Researcher: The target is a DUF493 domain-containing protein from Bdellovibrionota.

Target sequence: MDNQQVQQFIDLLEQTYQWPDYYEFKFIIKIDDKFLVLDKLEGFLVTEIPSKQGNYIAVHARKLIKNTQEVVDVYQTMSTIKGIISL

Starting nanobody: EVKLVESGGGLVQPGGSLRLSCAASGSKHLLLQMGWYRQTPGKQRDLVADITVLMMERYGDSVKGRFTISRDNTKNTVYLQMNSLKPEDTAVYYCYGIDLPFRHYWGQGTQVTVSS

Modelled complex:
């Protein structure tokens, strides 16, 4: 992730949230690869929503977040997964 | 109040190109997500493309490889480059945006017509 884009996201999070608070992550991946995402979500409340055609899955993950860096760290960890879309 | 202002629609021949723009006004900060849906009469709005503040792109299957989404975070503006246009791309194109904490906004729509 680009440092300028990460800093812009940090600023948005700091302007929006007063930590600790809940944050909901949304990830999209091919259904055959879903465990690449799920295995990194221990401790999250997870909802799985298959796509209409069944080729993809949306993974919604909610957790009580203590600070902005924790949110950024989740996105950085997920960015290592090939083919992931992080919303 | 956040307002989304679309521009760039119009009439174009098959195989042609158009570039849509959508600027967000009335927001102090960047929108988390901006993009485009399109709608033909009698049908639901379908995702065309969207892009996050972290530059993660998503495309509808029918436009992959032909359309490119981008955003300028200094202007809070999203762009859609539409190449190799087909008659089936004819629709009203709606800009949409998602703010934190996950508020949704829609533009007024701009007509794109692909016809000889």
């Amino acid at each position: 992730m680009d440092n300028q884009q990460v800093q812009q996201f940090i600023d948005l999070l700091e302007q929006t949230y007063q930590w600790p608070d809940y944050y909901e992550f949304k990830f999209i991946i091919k259904i055959d690869d879903k465990f690449l995402v799920l295995d990194k979500l221990e401790g999250f409340l997870v909802t799985e929503i298959p796509s209409k055609q069944g080729n993809y899955i949306a993974v919604h993950a909610r957790k009580l977040i203590k600070n902005t860096q924790e949110v950024v760290d989740v996105y950085q960890t997920m960015s290592t997964i090939k083919g992931i879309i992080s919303l | 109040e956040v307002k989304l202002v679309e521009s760039g629609g119009g009439l174009v021949q098959p195989g042609g190109s158009l570039r849509l723009s959508c600027a967000a006004s009335g927001s102090k900060h960047l929108l988390l997500q901006m993009g485009w849906y399109r709608q033909t009469p009698g049908k639901q709005r379908d995702l065309v493309a969207d892009i996050t503040v972290l530059m993660m792109e998503r495309y509808g299957d029918s436009v992959k490889g032909r359309f490119t989404i981008s955003r300028d975070n200094t202007k809070n503006t999203v762009y859609l480059q539409m190449n190799s246009l087909k008659p089936e791309d004819t629709a009203v194109y709606y800009c949409y945006g998602i703010d934190l904490p996950f508020r949704h906004y829609w533009g007024q729509g701009t007509q794109v017509t692909v016809s000889s």

Modeller: All structures and outcomes here are computed predictions, not measurements.

Researcher: Numbering each chain sequentially, what does the binder mutation p.Pro101Lys in CDR3 do in the first round?

Modeller: It ranks lower than the starting design and is dropped. Proline rests against target Thr16, whereas the lysine variant has no reliable predicted placement. The rigid ring may help shape the loop, which a flexible, charged side chain would do less well.

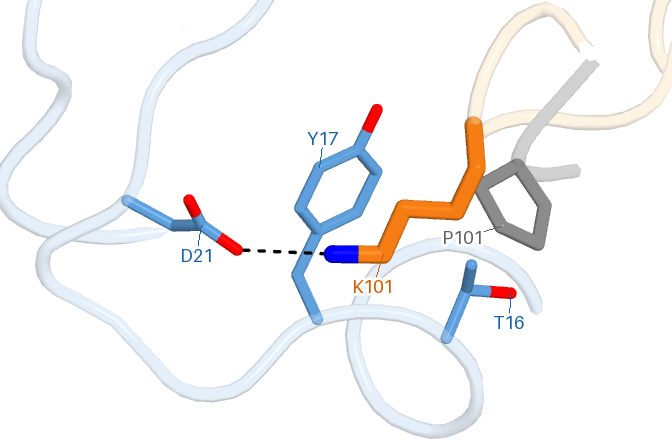
Close-up of p.Pro101Lys, with the old side chain in gray, the new one in orange, and target Thr16, Tyr17 and Asp21 in blue. Only one of the repeated predictions is pictured each time, with dashes for its possible hydrogen bonds; the description keeps to bonds found in a majority of the models.

Researcher: What about p.Met56Phe in CDR2?

Modeller: Predicted affinity increases, making this the best design so far. Methionine lies against target Ile85 and Ser86; phenylalanine keeps Ser86 and trades Ile85 for Met1 and Tyr75. An aromatic ring plausibly suits those largely nonpolar neighbours. The gain comes even though binder Leu32, Leu54 and Arg58 lose their packing against target Leu12, Gln5 and Ile28, respectively.

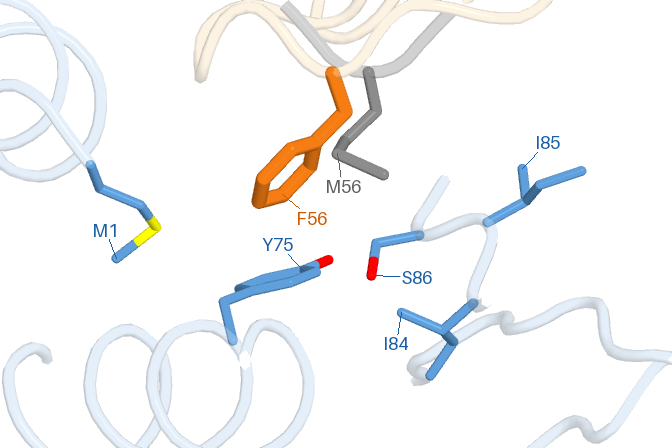
The p.Met56Phe site with target Met1, Tyr75, Ile85 and Ser86.

Researcher: With Phe56 carried forward, how does p.His29Tyr in CDR1 fare?

Modeller: It ranks far lower, so histidine stays. Histidine touches target Leu12 and Gln15 and hydrogen-bonds to the latter. With tyrosine, the binding arrangement becomes uncertain, perhaps because the larger ring fits poorly against this helix.

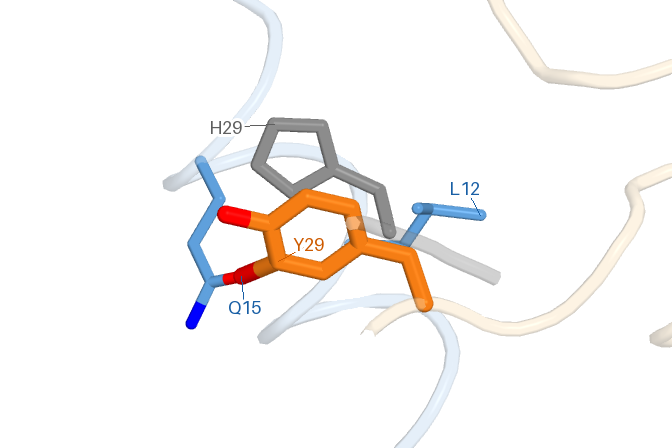
Target Leu12 and Gln15 beside p.His29Tyr.

Researcher: And p.Leu100Met in CDR3?

Modeller: Predicted affinity decreases sharply, and leucine is retained. It sits against target Leu12 and Thr16, while the methionine variant cannot be placed with confidence. Both side chains are hydrophobic, which suggests that leucine's branched shape matters too.

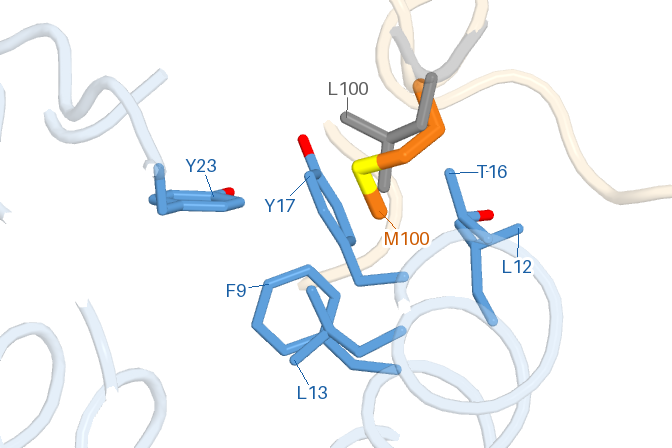
View of p.Leu100Met with target Leu12, Leu13, Thr16 and Tyr17.

Researcher: What happens with p.Arg58Lys in CDR2?

Modeller: It is predicted to be strongly deleterious and is set aside. Arginine lies along Ile85 and Leu87 at the end of the target chain, and lysine yields no dependable model of the complex. Positive charge alone seems insufficient; arginine's reach and flat guanidinium group may be what fits.

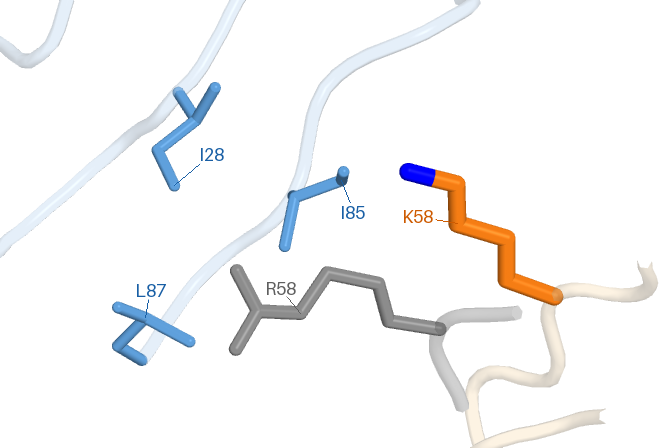
The p.Arg58Lys mutation with target Ile28, Ile85 and Leu87.

Researcher: How does p.Leu54Met, in the same loop, compare?

Modeller: It ranks lower, so leucine remains. Leucine nestles among target Met1, Val6, Phe9 and Tyr75, and methionine keeps all of these but Met1. That loss, along with the cost of ordering a more flexible chain, could explain the decline.

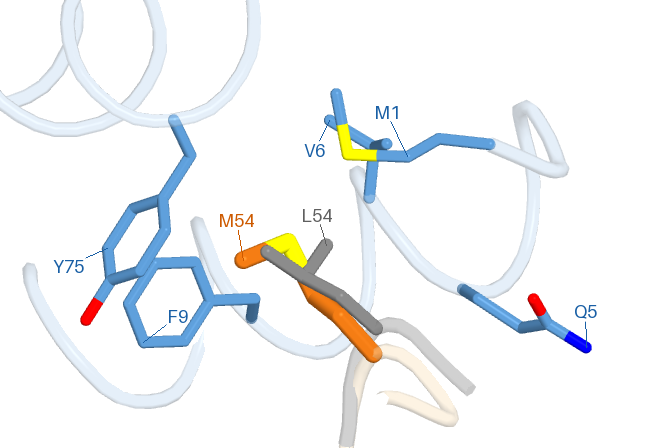
Target Met1, Val6, Phe9 and Tyr75 around p.Leu54Met.

Researcher: What does the round with p.His29Lys in CDR1 show?

Modeller: The mutation is predicted to be beneficial and joins Phe56 in the best design so far. Lysine preserves the packing against target Leu12 and Gln15, while the hydrogen bond moves from Gln15 to Thr16. Its slender chain can probably lie along the helix and deliver a donor in a way that tyrosine's bulky ring cannot.

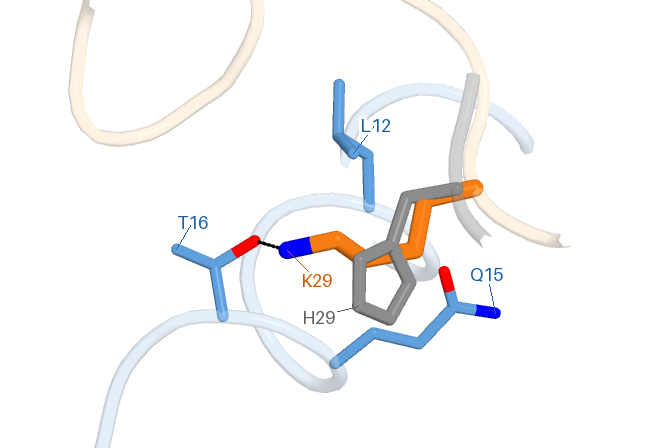
Close-up of p.His29Lys with target Leu12, Gln15 and Thr16.

Researcher: On that background, what is the effect of p.Phe102Trp in CDR3?

Modeller: It is predicted to be neutral, and phenylalanine is kept. Phenylalanine contacts target Tyr23, whereas tryptophan leans on Lys26 instead. One contact may roughly compensate for the other.

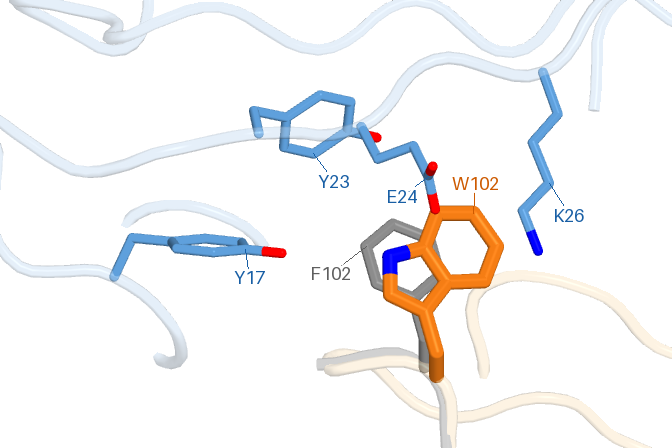
The p.Phe102Trp site with target Tyr17, Tyr23, Glu24 and Lys26.

Researcher: And p.Leu30Met in CDR1?

Modeller: That ranks far lower and is discarded. Leucine only grazes target Gln8 and Leu12. Methionine packs more closely against Gln8, but binder Phe56 loses its contact with target Tyr75. The longer side chain may nudge the binder out of a better fit elsewhere.

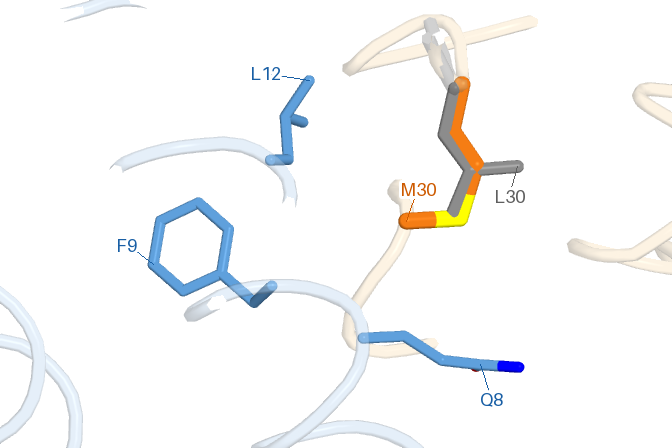
Target Gln8, Phe9 and Leu12 near p.Leu30Met.

Researcher: Where does p.Arg58Val in CDR2 land?

Modeller: Predicted affinity decreases substantially, so arginine stays. Valine still touches target Ile85 but no longer reaches Leu87, and binder Phe56 again parts from target Tyr75. Together with the lysine result, this suggests a need for arginine's full length and broad tip.

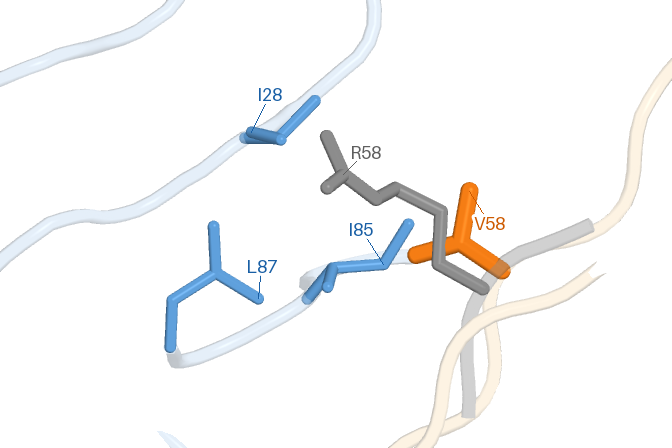
View of p.Arg58Val with target Ile28, Ile85 and Leu87.

Researcher: What follows from p.Phe102Gly in CDR3?

Modeller: The variant ranks much lower and is not kept. Glycine removes the ring that meets target Tyr23, and the binder's placement becomes unreliable. Since tryptophan is tolerated, a large aromatic side chain appears useful here, although glycine may also loosen the loop.

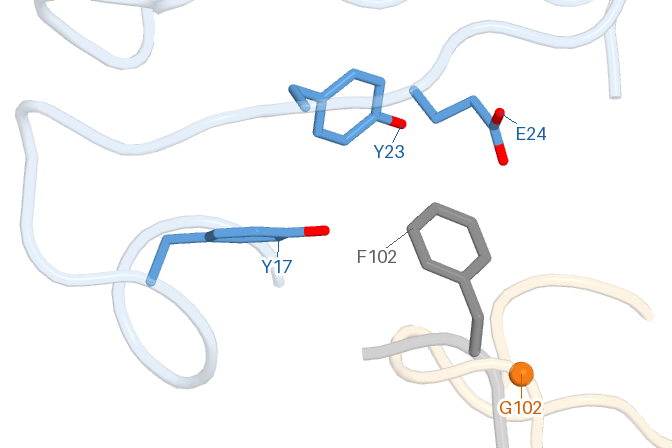
The p.Phe102Gly mutation with target Tyr17, Tyr23 and Glu24.

Researcher: How about p.Leu100Glu, also in CDR3?

Modeller: It is predicted to be highly deleterious and is dropped. In the best design so far, leucine covers target Leu12, Thr16 and Tyr17; with glutamate, no convincing complex emerges. Burying a carboxylate against this mostly nonpolar patch would probably strip away its water with little in return.

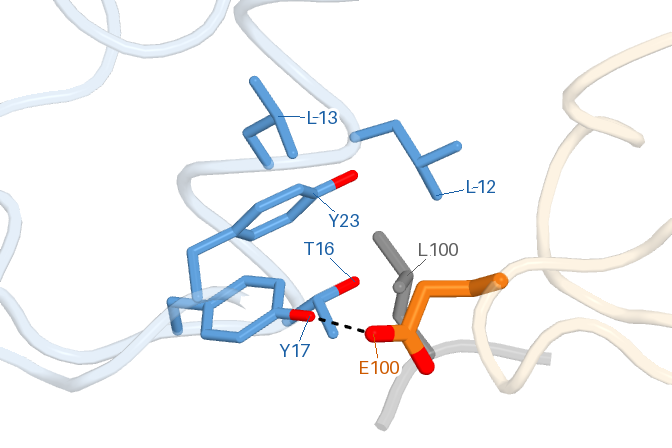
Target Leu12, Thr16 and Tyr17 around p.Leu100Glu.

Researcher: What does p.Leu30Lys do in CDR1?

Modeller: Predicted affinity decreases steeply, leaving leucine in place. Its light touch on target Gln8 and Leu12 gives way to an uncertain binding arrangement. Those sparse contacts do not explain so large an effect, though both lysine and methionine are longer and unbranched, so leucine's compact shape may support the loop.

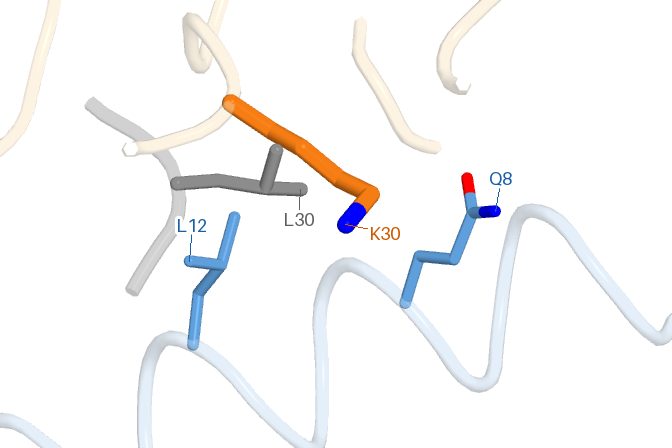
Close-up of p.Leu30Lys with target Gln8 and Leu12.

Researcher: And p.Gln33Phe, further along that loop?

Modeller: It ranks far lower, and glutamine is retained. Glutamine just brushes target Leu87, while phenylalanine packs against it, and binder Phe102 gains a contact with target Lys26. However, binder Thr52 loses target Leu87, and binder Phe56 loses target Tyr75 and Ser86. The new ring seems to win its place by displacing CDR2.

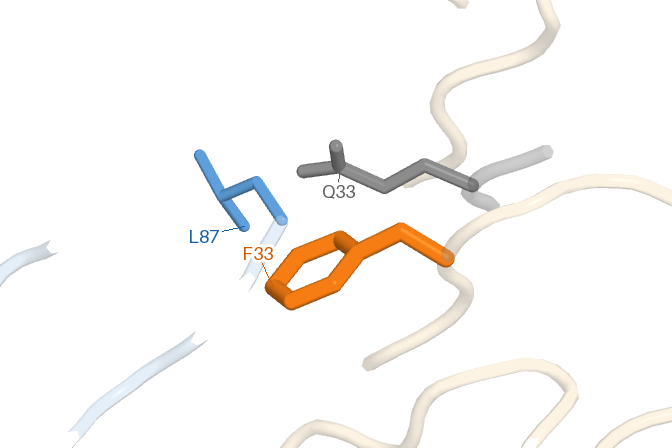
Target Leu87 beside p.Gln33Phe.

Researcher: What is the outcome for p.Val53Asp in CDR2?

Modeller: A large decrease in predicted affinity, so valine stays. Valine rests on target Phe9, and the aspartate variant has no trustworthy placement. A charged group that prefers water is probably a poor partner for that hydrophobic ring.

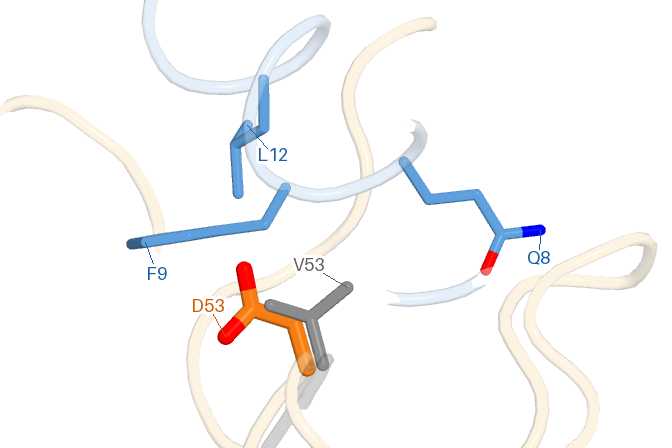
The p.Val53Asp variant laid onto the earlier design's pose, with target Gln8, Phe9 and Leu12.

Researcher: How does the round with p.Pro101Val in CDR3 go?

Modeller: It ranks much lower, and proline remains. Proline now only skims target Thr16 and Tyr17, yet valine leaves the complex poorly defined. With both a charged and a nonpolar replacement ranking lower, proline's restraint on the backbone looks more important than its direct contacts.

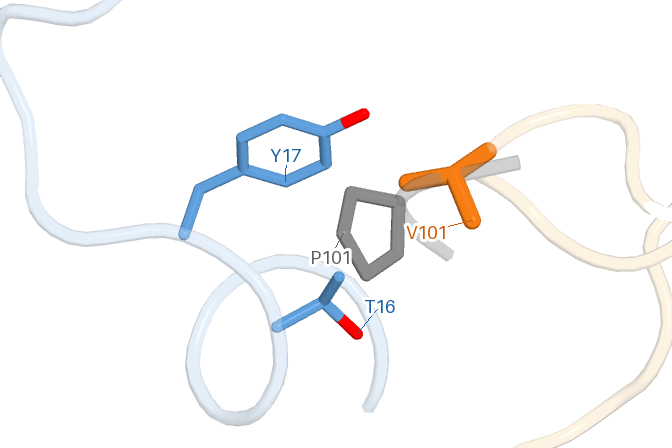
View of p.Pro101Val with target Thr16 and Tyr17.

Researcher: What about its neighbour, with p.Leu100Arg?

Modeller: The mutation is predicted to be severely deleterious and is not adopted. Leucine fits against target Leu12, Thr16 and Tyr17, but the arginine variant cannot be positioned reliably. Methionine and both signs of charge all fare badly, pointing to a preference for a compact, branched hydrophobic side chain.

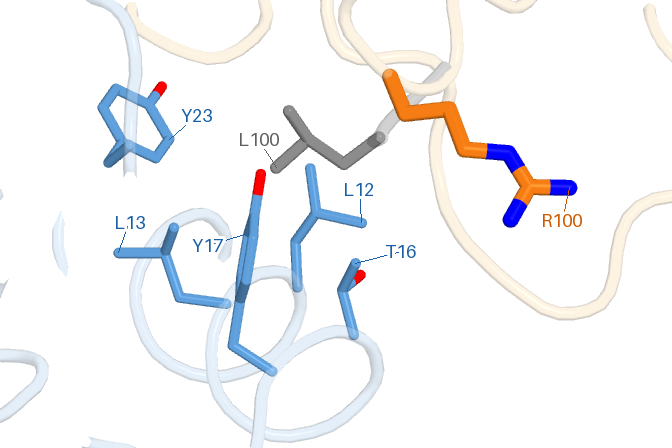
The p.Leu100Arg variant superimposed on the earlier design's pose, with target Leu12, Thr16 and Tyr17.

Researcher: What happens with p.Leu32Tyr in CDR1?

Modeller: Predicted affinity increases greatly, and the mutation is kept. Leucine scarcely reaches target Phe9 and Leu12. Tyrosine packs against target Phe9 and Leu87, and forms hydrogen bonds to Tyr75 and the backbone of Leu87. Its ring probably fills underused space while its hydroxyl finds polar partners, linking the target's helices and chain end through one side chain.

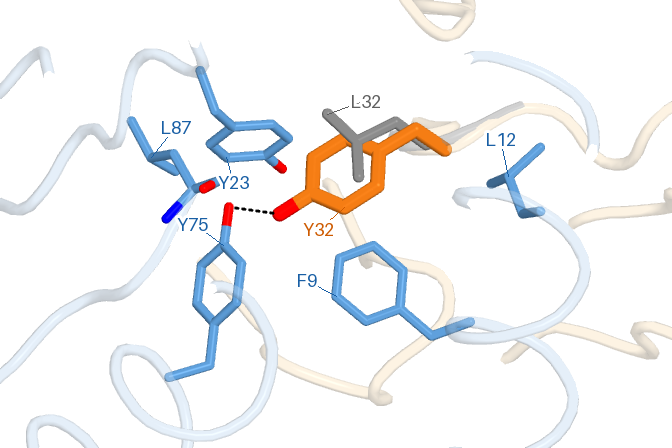
The p.Leu32Tyr site with target Phe9, Leu12, Tyr75 and Leu87.

Researcher: Which design is best overall?

Modeller: The one carrying p.His29Lys + p.Leu32Tyr + p.Met56Phe. It ranks far higher than the start, and its interface is predicted with confidence.

Final sequence: EVKLVESGGGLVQPGGSLRLSCAASGSKKLLYQMGWYRQTPGKQRDLVADITVLMFERYGDSVKGRFTISRDNTKNTVYLQMNSLKPEDTAVYYCYGIDLPFRHYWGQGTQVTVSS

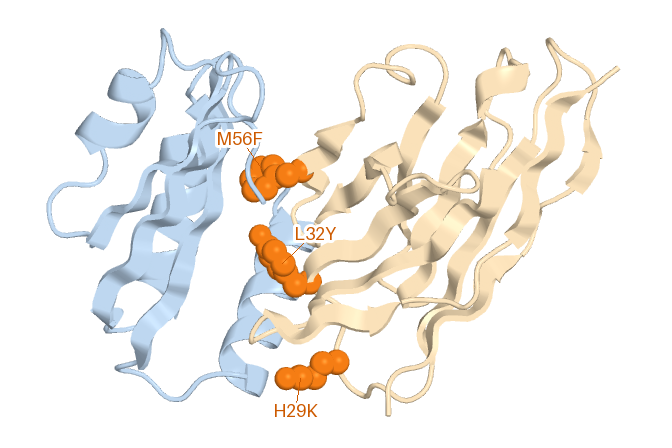
The whole final complex, with the target in pale blue, the binder in pale orange and the side chains that differ from the start as orange spheres.

Researcher: So what does this target want from a binder?

Modeller: The predictions favor close hydrophobic and aromatic packing around target Phe9 and Tyr75, supported by hydrogen bonds. Binder position 32 does best with a ring that can also hydrogen-bond, and position 56 with an aromatic ring reaching target Met1 and Tyr75. Beside them, binder Val53 and Leu54 supply branched nonpolar side chains, while Arg58 spans target Ile85 and Leu87.

Around target Leu12 and Thr16, they favor a slender hydrogen-bond donor at binder position 29 and leucine at 100. The adjoining CDR3 positions prefer proline at 101 and an aromatic side chain at 102.

They argue against putting charge at binder position 100 or aspartate at 53, shortening Arg58, and treating methionine as interchangeable with leucine at 30, 54 or 100. A lightly touching residue is not necessarily free to change: added bulk helps at binder position 32, but closer packing at 30 or 33 comes with lost contacts elsewhere and much lower predicted affinity.